# Fitting an antibody to an acidic face of ferredoxin

This site on a bacterial ferredoxin mixes acidic side chains, exposed backbone and small hydrophobic patches. A binder must replace the water around the polar groups with suitable partners while covering the nonpolar ones. All complexes here are models, and every binding outcome is computed from them rather than measured.

Target sequence: MTRIVADLDRCVGSGQCVLTDPDAFDQSDEDGTVVLLQDAPADDEAWKRARIAVEICPSRALSLTE

Starting antibody Fv: VH: QVQLQESGPGLVKPSETLSLTCTVSGGSISSSTARWGWIRQPPGKGLEWIGSINSKRYTNYNPSLKSRVTISVDTSKNQFSLKMNSMTAADTAVYYCARLVLYRDSSGRRRGSFPVDYWGQGTLVTVSS VL: QSALTQPPSVSGAPGQRVAISCTGSSANIGAGNSVHWYQQLPRTAPKLLIYGSSNRPSGVPDRFSGSQSGTSASLVITGLQPEDEADYFCQSYDGSLLMVVFGTGTKVTVL

Computed backbone of the complex, before any changes:
């Protein structure tokens, strides 16, 4: 089962993944790092946005696992 | 209440480097969710995004300007700065510093695309011999 | 392409309704990215007028409203007042360029 994984030590607080999918990602008020709201998006369109967010992450803080 | 103030020279010779500083008061530049940006406006024309920096020093630059722009932050002085090299007459503009945030909507989600919630007053930079 | 397109000018008499369009692409407004609006009075810095496509900051009169649909957004001013004479700019985020983009600007003239 494919899941989204966030590595907070790599996160630079860009906010780009949140812009791409605000239902799956949030930005922490405390340190600006990514917060994973869902690790398994509900449908094909949500998975498309999640893959884009992984691809555009400037610090490679996001990945997909199978 | 956050206030932003630009400082720097109003006149720059062609081919020289522009250096501007923005002083932040009423808030911290180390805010974890803010971006600190530069925007310019040629006289009588529209707004052009230059770029931004956040507290973790992630920078975002307009691709058309990226080769000659550097934005940096000095947390000890609560300031951020713009350097733009190889200035030409086309770079004559009012330069604004700005704060941008990802806003939360009524559902608590950050659906915003970085509104500028605070602008500096602007500083005119003229590129002339 | 990278700029959002706005009409160069619109005008209305006091009390009338004017609308300003902001047209983007599938990379920005069409991707569902919010639209923000700024009012710039003569020789002043822009001021945030509408954020998140339809929200008014404190102090902005309710005669200003915003909406977004498809690849476009709209700012509507009802009950037009002489002090509304200004330049208006829209803004969104472009996911293709990975940057903030602004509209071309609209001058509102009160007749």

Numbering is sequential along each chain. The starting template places heavy-chain R104, R109, R110 and R111 against the target's acidic D23, D26 and D29. Each round mutates the template, the best design so far.

## Round 1

Owing to heavy-chain R110K/S113G/F114V, the complex is predicted to weaken. In the template, R110 forms salt bridges with target D26 and D29, F114 covers target L19, and S113 grazes it. The variant has no reliable pose, so its contacts are unknown. The template stays.

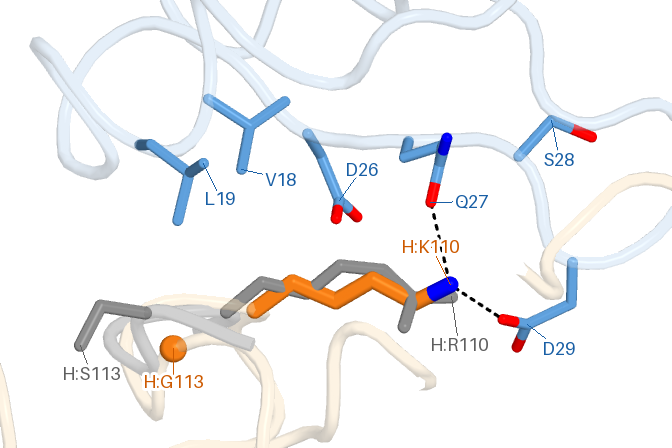
Heavy-chain R110K/S113G near target L19, D26 and D29, with old side chains gray, new ones orange and target residues blue. In every panel, a dashed line is a polar contact in that particular model; some don't hold up in repeat predictions, and the text doesn't count them.

## Round 2

Note on heavy-chain N54Y/R110I/F114M: predicted binding goes down. N54 in CDR-H2 hydrogen-bonds to the backbone of target V12 and G13, a spacing tyrosine may not match, while isoleucine cannot pair with acids. Placement is again uncertain.

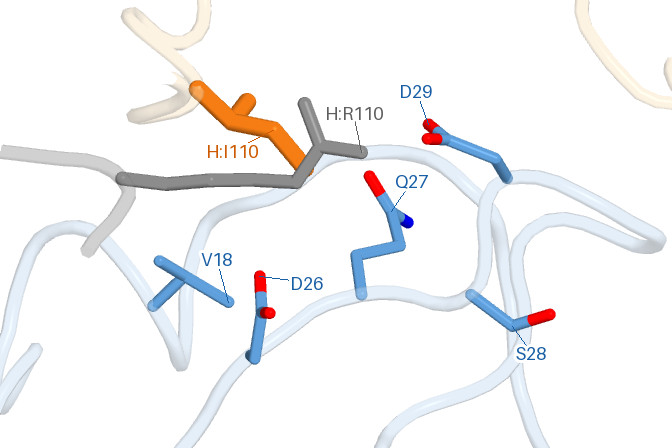
Heavy-chain R110I near target V18, D26 and D29.

## Round 3

Next to the template, the variant with heavy-chain Y58V/L102A/F114P and light-chain Y93L is predicted to bind worse. Y58 covers target V12, S14 and P58, and the other original residues meet target L19. Smaller side chains may leave gaps, though no dependable pose confirms this.

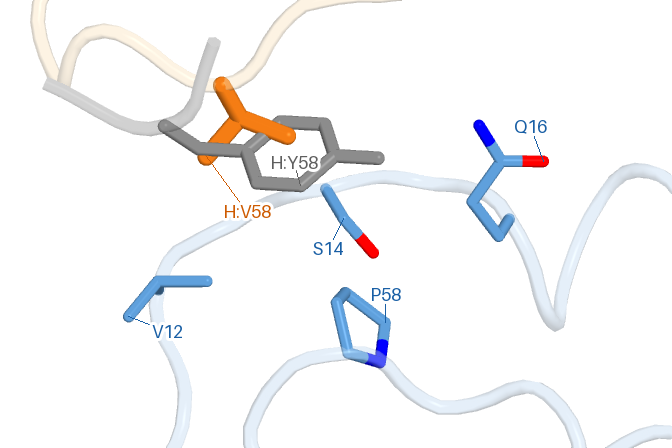
Heavy-chain Y58V near target V12, S14, Q16 and P58.

## Round 4

Owing to heavy-chain K56Y/G112Y/F114Y, the modelled complex weakens. K56 rests on target V12, and G112 and F114 lie by target L19. The model cannot settle the variant, leaving open whether the tyrosines fit.

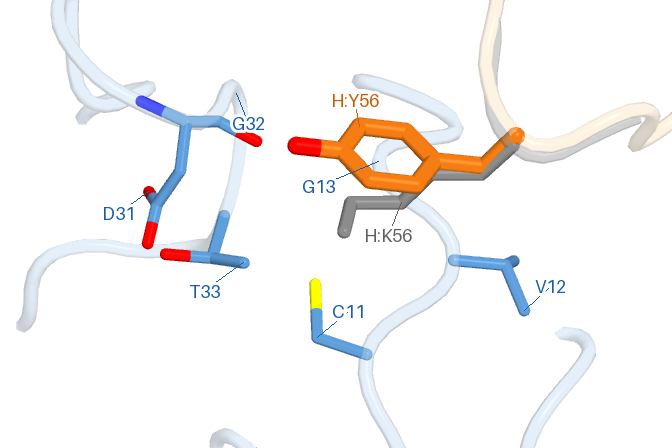
Heavy-chain K56Y, laid onto the earlier pose, near target V12 and D31.

## Round 5

Note on heavy-chain N54W/K56V/L102D/G112F: expected binding drops. Tryptophan replaces the amide that meets the target backbone, and aspartate brings negative charge to target V18 and L19. Either could be costly, but the pose is unresolved.

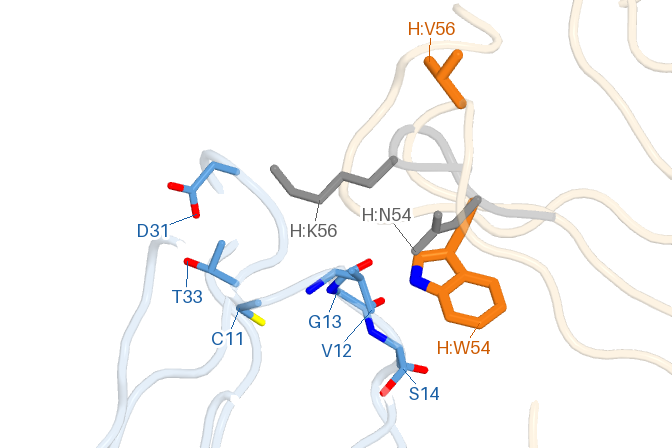
Heavy-chain N54W/K56V, laid onto the earlier pose, near target V12 and G13.

## Round 6

Against the template, heavy-chain T33R/Y58G/S113D with light-chain L98M is predicted to bind worse. T33 touches target Q27, and L98 skims target Q16. Glycine removes the Y58 ring and its hydrogen bond to Q16, a plausible cost, although no trustworthy pose emerges.

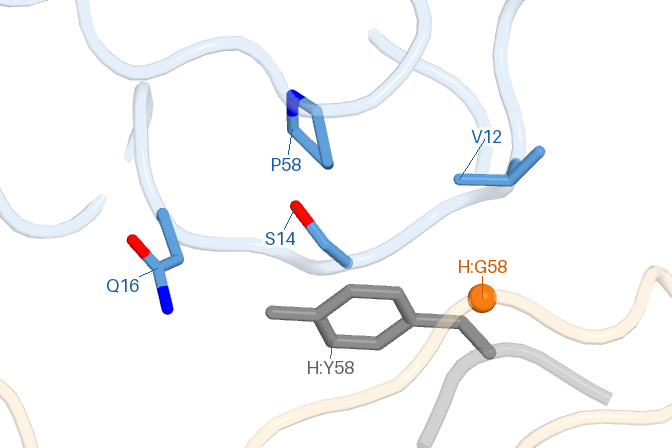
Heavy-chain Y58G near target V12, Q16 and P58.

## Round 7

With heavy-chain S32K/R35H/N54S, the computed complex weakens. The original residues hydrogen-bond to the target backbone: S32 at D29, R35 at S14, and N54 at V12 and G13. Such bonds depend on reach, which each mutation alters. The new arrangement is uncertain.

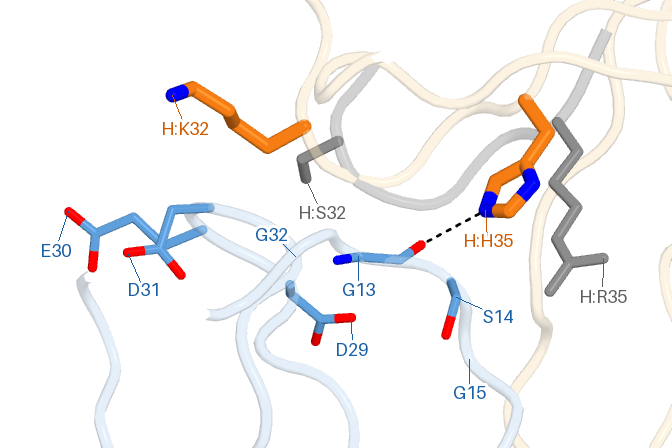
Heavy-chain S32K/R35H near target S14, D29 and D31.

## Round 8

Note on heavy-chain R109K/G112A with light-chain Y93G: predicted binding falls. Lysine retains the charge that R109 offers target D23, but glycine strips away Y93's contacts with target Q16 and L19. Without a settled pose, the cause remains open.

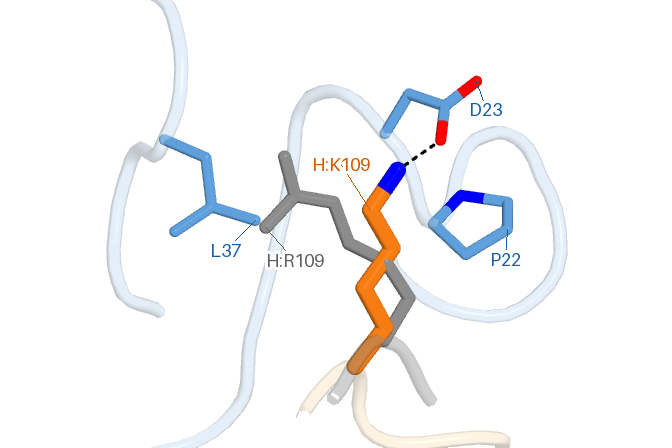
Heavy-chain R109K near target P22, D23 and L37.

## Round 9

Next to the template, heavy-chain L102K/G112R with light-chain Y93M/L98H is expected to bind worse. The new positive charges replace residues beside hydrophobic target L19, which may suit them poorly. The variant cannot be placed reliably, and the starting design remains the template.

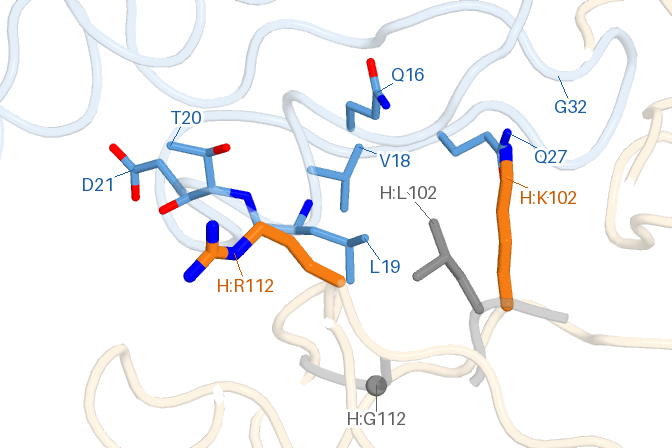
Heavy-chain L102K/G112R, laid onto the earlier pose, near target V18 and L19.

## Round 10

Owing to heavy-chain T33F/R35W/R110N, the predicted complex strengthens greatly. Position 33 trades its contact with target Q27 for packing on D31 and G32, and its backbone hydrogen-bonds to that of target D29 and E30. W35 lies against target S14, replacing a hydrogen bond. N110 gives up the salt bridges but hydrogen-bonds to target D26 and Q27 and still meets V18.

Heavy-chain S32 and Y58 lose their hydrogen bonds, yet a closer CDR-H1 fit may outweigh that. No single mutation can be credited, and all carry into the new template.

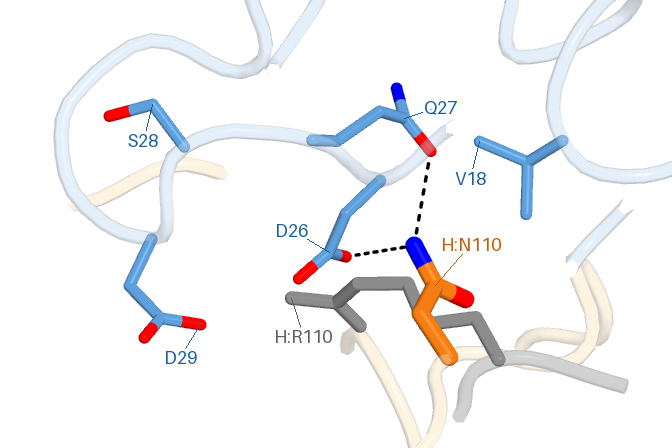
Heavy-chain R110N near target V18, D26 and Q27.

## Round 11

Note on heavy-chain S32Y/L102S/N110M: predicted binding drops sharply. S32 and L102 now only graze the target, whereas N110 makes hydrogen bonds that methionine cannot reproduce. That loss or tyrosine's bulk may contribute, but the pose is undetermined. The template stays.

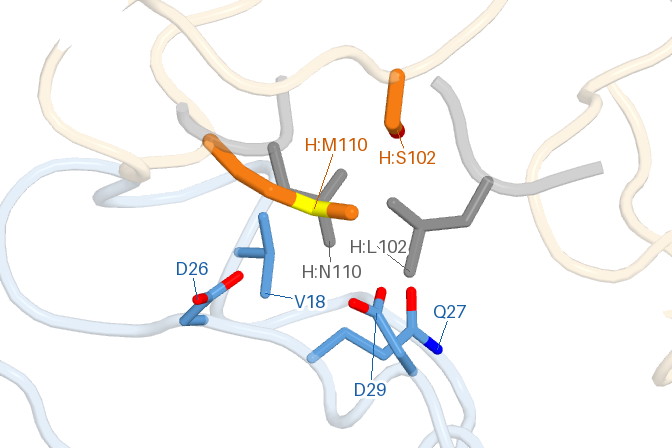
Heavy-chain N110M/L102S near target D26, Q27 and D29.

## Round 12

Next to the template, heavy-chain S32G/K56R/L102Q is predicted to bind better. R56 keeps lysine's packing on target V12 and T33, adding hydrogen bonds to the C11 and D31 backbone and a salt bridge to D31. Q102 turns a marginal contact into hydrogen bonds with target D29 and the Q27 and S28 backbone.

Heavy-chain G32 remains peripheral, and N110 loses its bond to target Q27. The added polar pairing plausibly drives the gain, and this variant becomes the template.

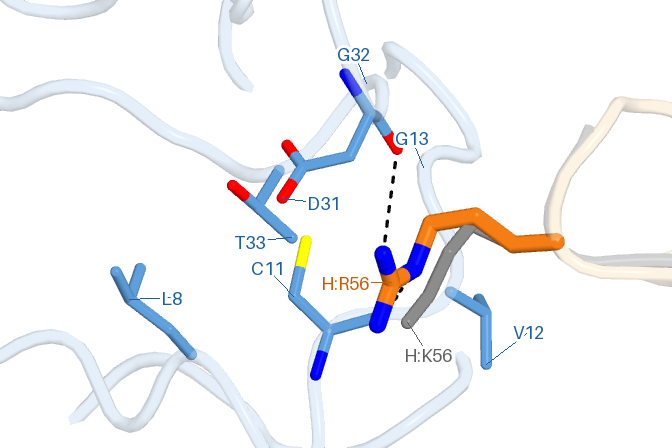
Heavy-chain K56R near target C11, V12, D31 and T33.

## Round 13

Owing to heavy-chain W35N/R56K/Q102N, the modelled complex weakens. N35 loses steady contact with the target, K56 packs without arginine's polar bonds, and N102 hydrogen-bonds only to target Q27. Shorter reach and fewer donors may explain the decline. The template stays.

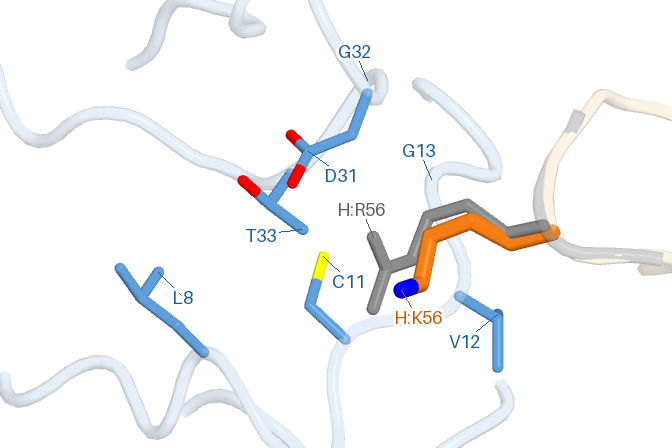
Heavy-chain R56K near target C11, V12 and D31.

## Round 14

Note on heavy-chain G32K with light-chain I29T/N55S: expected binding falls steeply. G32 only brushes target D29 and E30, and neither light-chain residue steadily touches the target. No credible pose forms, and the old contacts do not explain why.

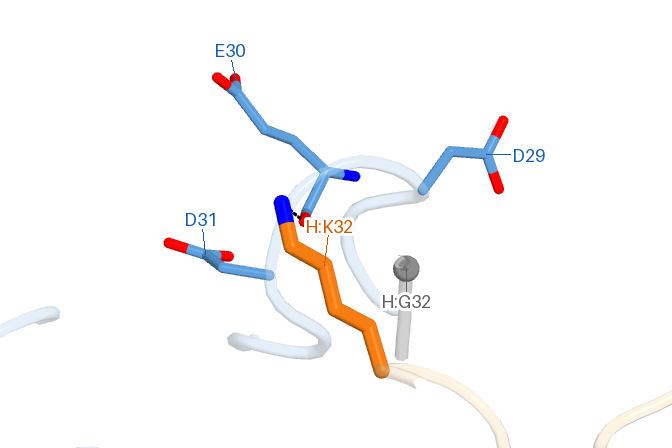
Heavy-chain G32K near target D29, E30 and D31.

## Round 15

Against the template, heavy-chain S113T/P115E with light-chain G95S/L98Y is predicted to bind better. Y98 in CDR-L3 packs against target Q16 and L19, where leucine only skimmed Q16 and I56. T113 and S95 graze L19, and position 115 still makes no steady contact.

Heavy-chain Y58 regains its bond to target Q16, while Q102 exchanges its backbone bonds for one to target Q27 itself. The broader Y98 ring is a plausible contributor, though never tested alone. All four mutations enter the template.

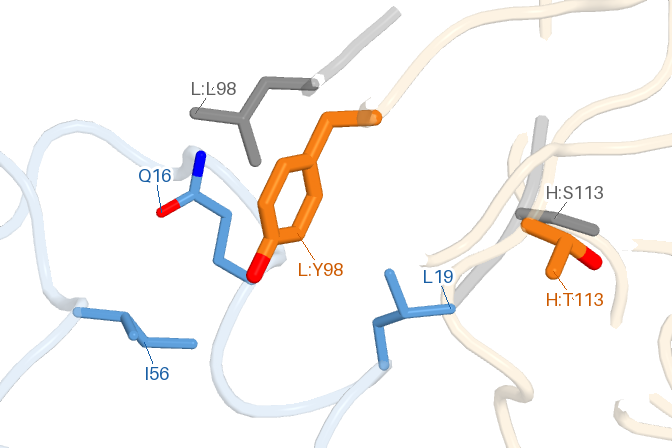
Light-chain L98Y and heavy-chain S113T near target Q16, L19 and I56.

## Round 16

With heavy-chain N110Y and light-chain Y93V/S95N, the predicted complex weakens greatly. Y110 bonds to target D26 and D29 but leaves V18. V93 still meets target L19, and N95 remains marginal. Heavy-chain F33, R56 and Y58 lose hydrogen bonds to target D29, D31 and Q16 respectively, suggesting a shifted fit despite an R56 salt bridge to D31. The template stays.

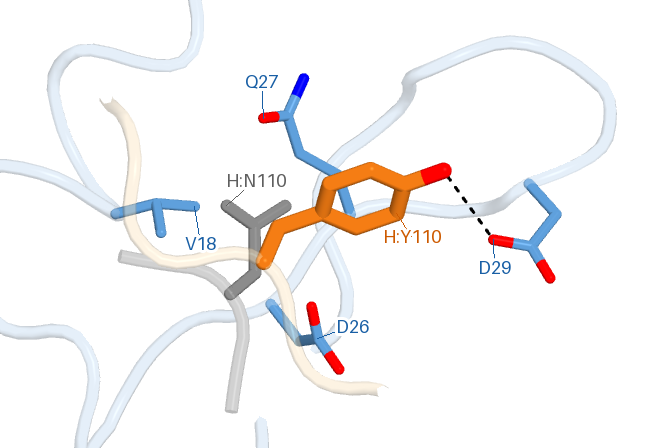
Heavy-chain N110Y near target V18, D26 and D29.

## Round 17

Note on heavy-chain F33H/R56D/Y58W: computed binding plunges. Aspartate cannot donate R56's hydrogen bonds and may repel target D31. The other mutations reshape rings that cover target G13, G32, V12 and P58. With no firm pose, their shares are unknown.

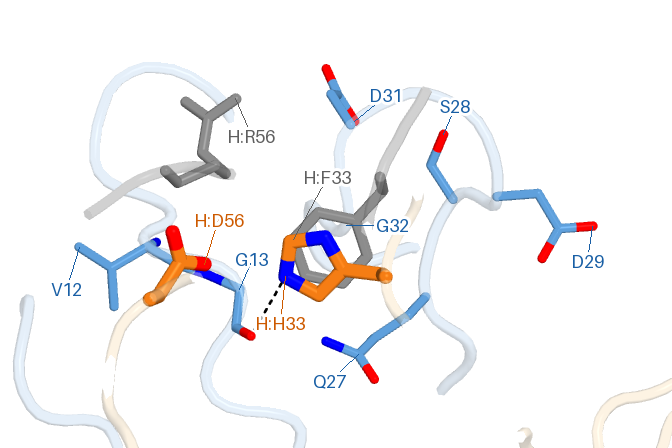
Heavy-chain F33H/R56D near target V12, G13, D31 and G32.

## Round 18

Next to the template, heavy-chain G32K/R56K with light-chain Y98R is predicted to bind worse. K32 stays peripheral, and K56 keeps only its contact with target V12. R98 hydrogen-bonds to target Q16 but leaves L19, while heavy-chain Y58 loses its Q16 bond. The missing backbone bonds and hydrophobic cover probably both matter.

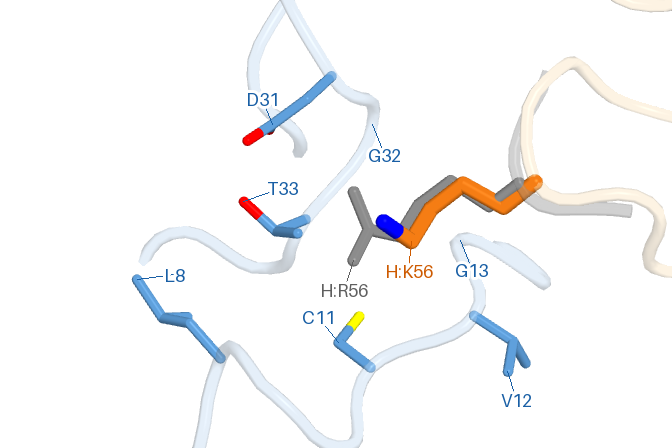
Heavy-chain R56K near target C11, V12 and D31.

## What the target wants

The round 15 template is the best overall, with a confidently modelled interface and far better predicted binding than the start. It carries heavy-chain S32G/T33F/R35W/K56R/L102Q/R110N/S113T/P115E and light-chain G95S/L98Y.

Final design: VH: QVQLQESGPGLVKPSETLSLTCTVSGGSISSGFAWWGWIRQPPGKGLEWIGSINSRRYTNYNPSLKSRVTISVDTSKNQFSLKMNSMTAADTAVYYCARLVQYRDSSGRNRGTFEVDYWGQGTLVTVSS VL: QSALTQPPSVSGAPGQRVAISCTGSSANIGAGNSVHWYQQLPRTAPKLLIYGSSNRPSGVPDRFSGSQSGTSASLVITGLQPEDEADYFCQSYDSSLYMVVFGTGTKVTVL

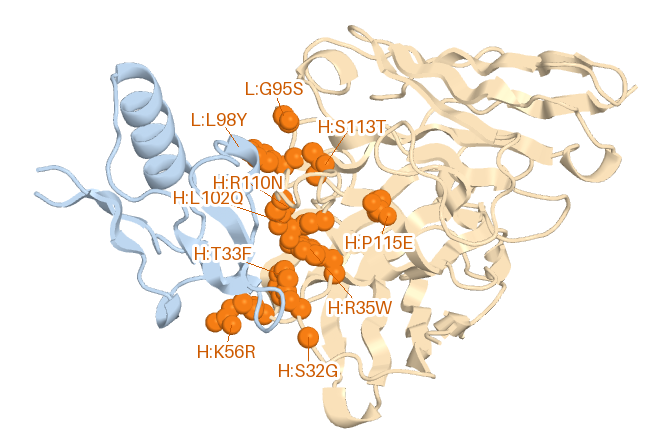
The final complex, with target pale blue, binder pale orange and side chains that differ from the start as orange spheres.

The predictions favor aromatic cover: heavy-chain F33 over target G13, D31 and G32, W35 on S14, and Y58 across V12, S14 and P58, with light-chain Y93 and Y98 on target L19. They also favor well-placed hydrogen-bond donors, with heavy-chain N54 and R56 facing the backbone of target C11 to G13 and D31, and the amides Q102 and N110 meeting target Q27 and D26. Positive charge suits heavy-chain R104, paired with target D26 and D29, and R109, paired with D23, but appears unnecessary at position 110.

The predictions discourage lysine or aspartate at heavy-chain 56, large residues at 32, hydrophobic replacements at 110, and removal of the tyrosines around target Q16 and L19. Because mutations always come in groups, these preferences remain inferences.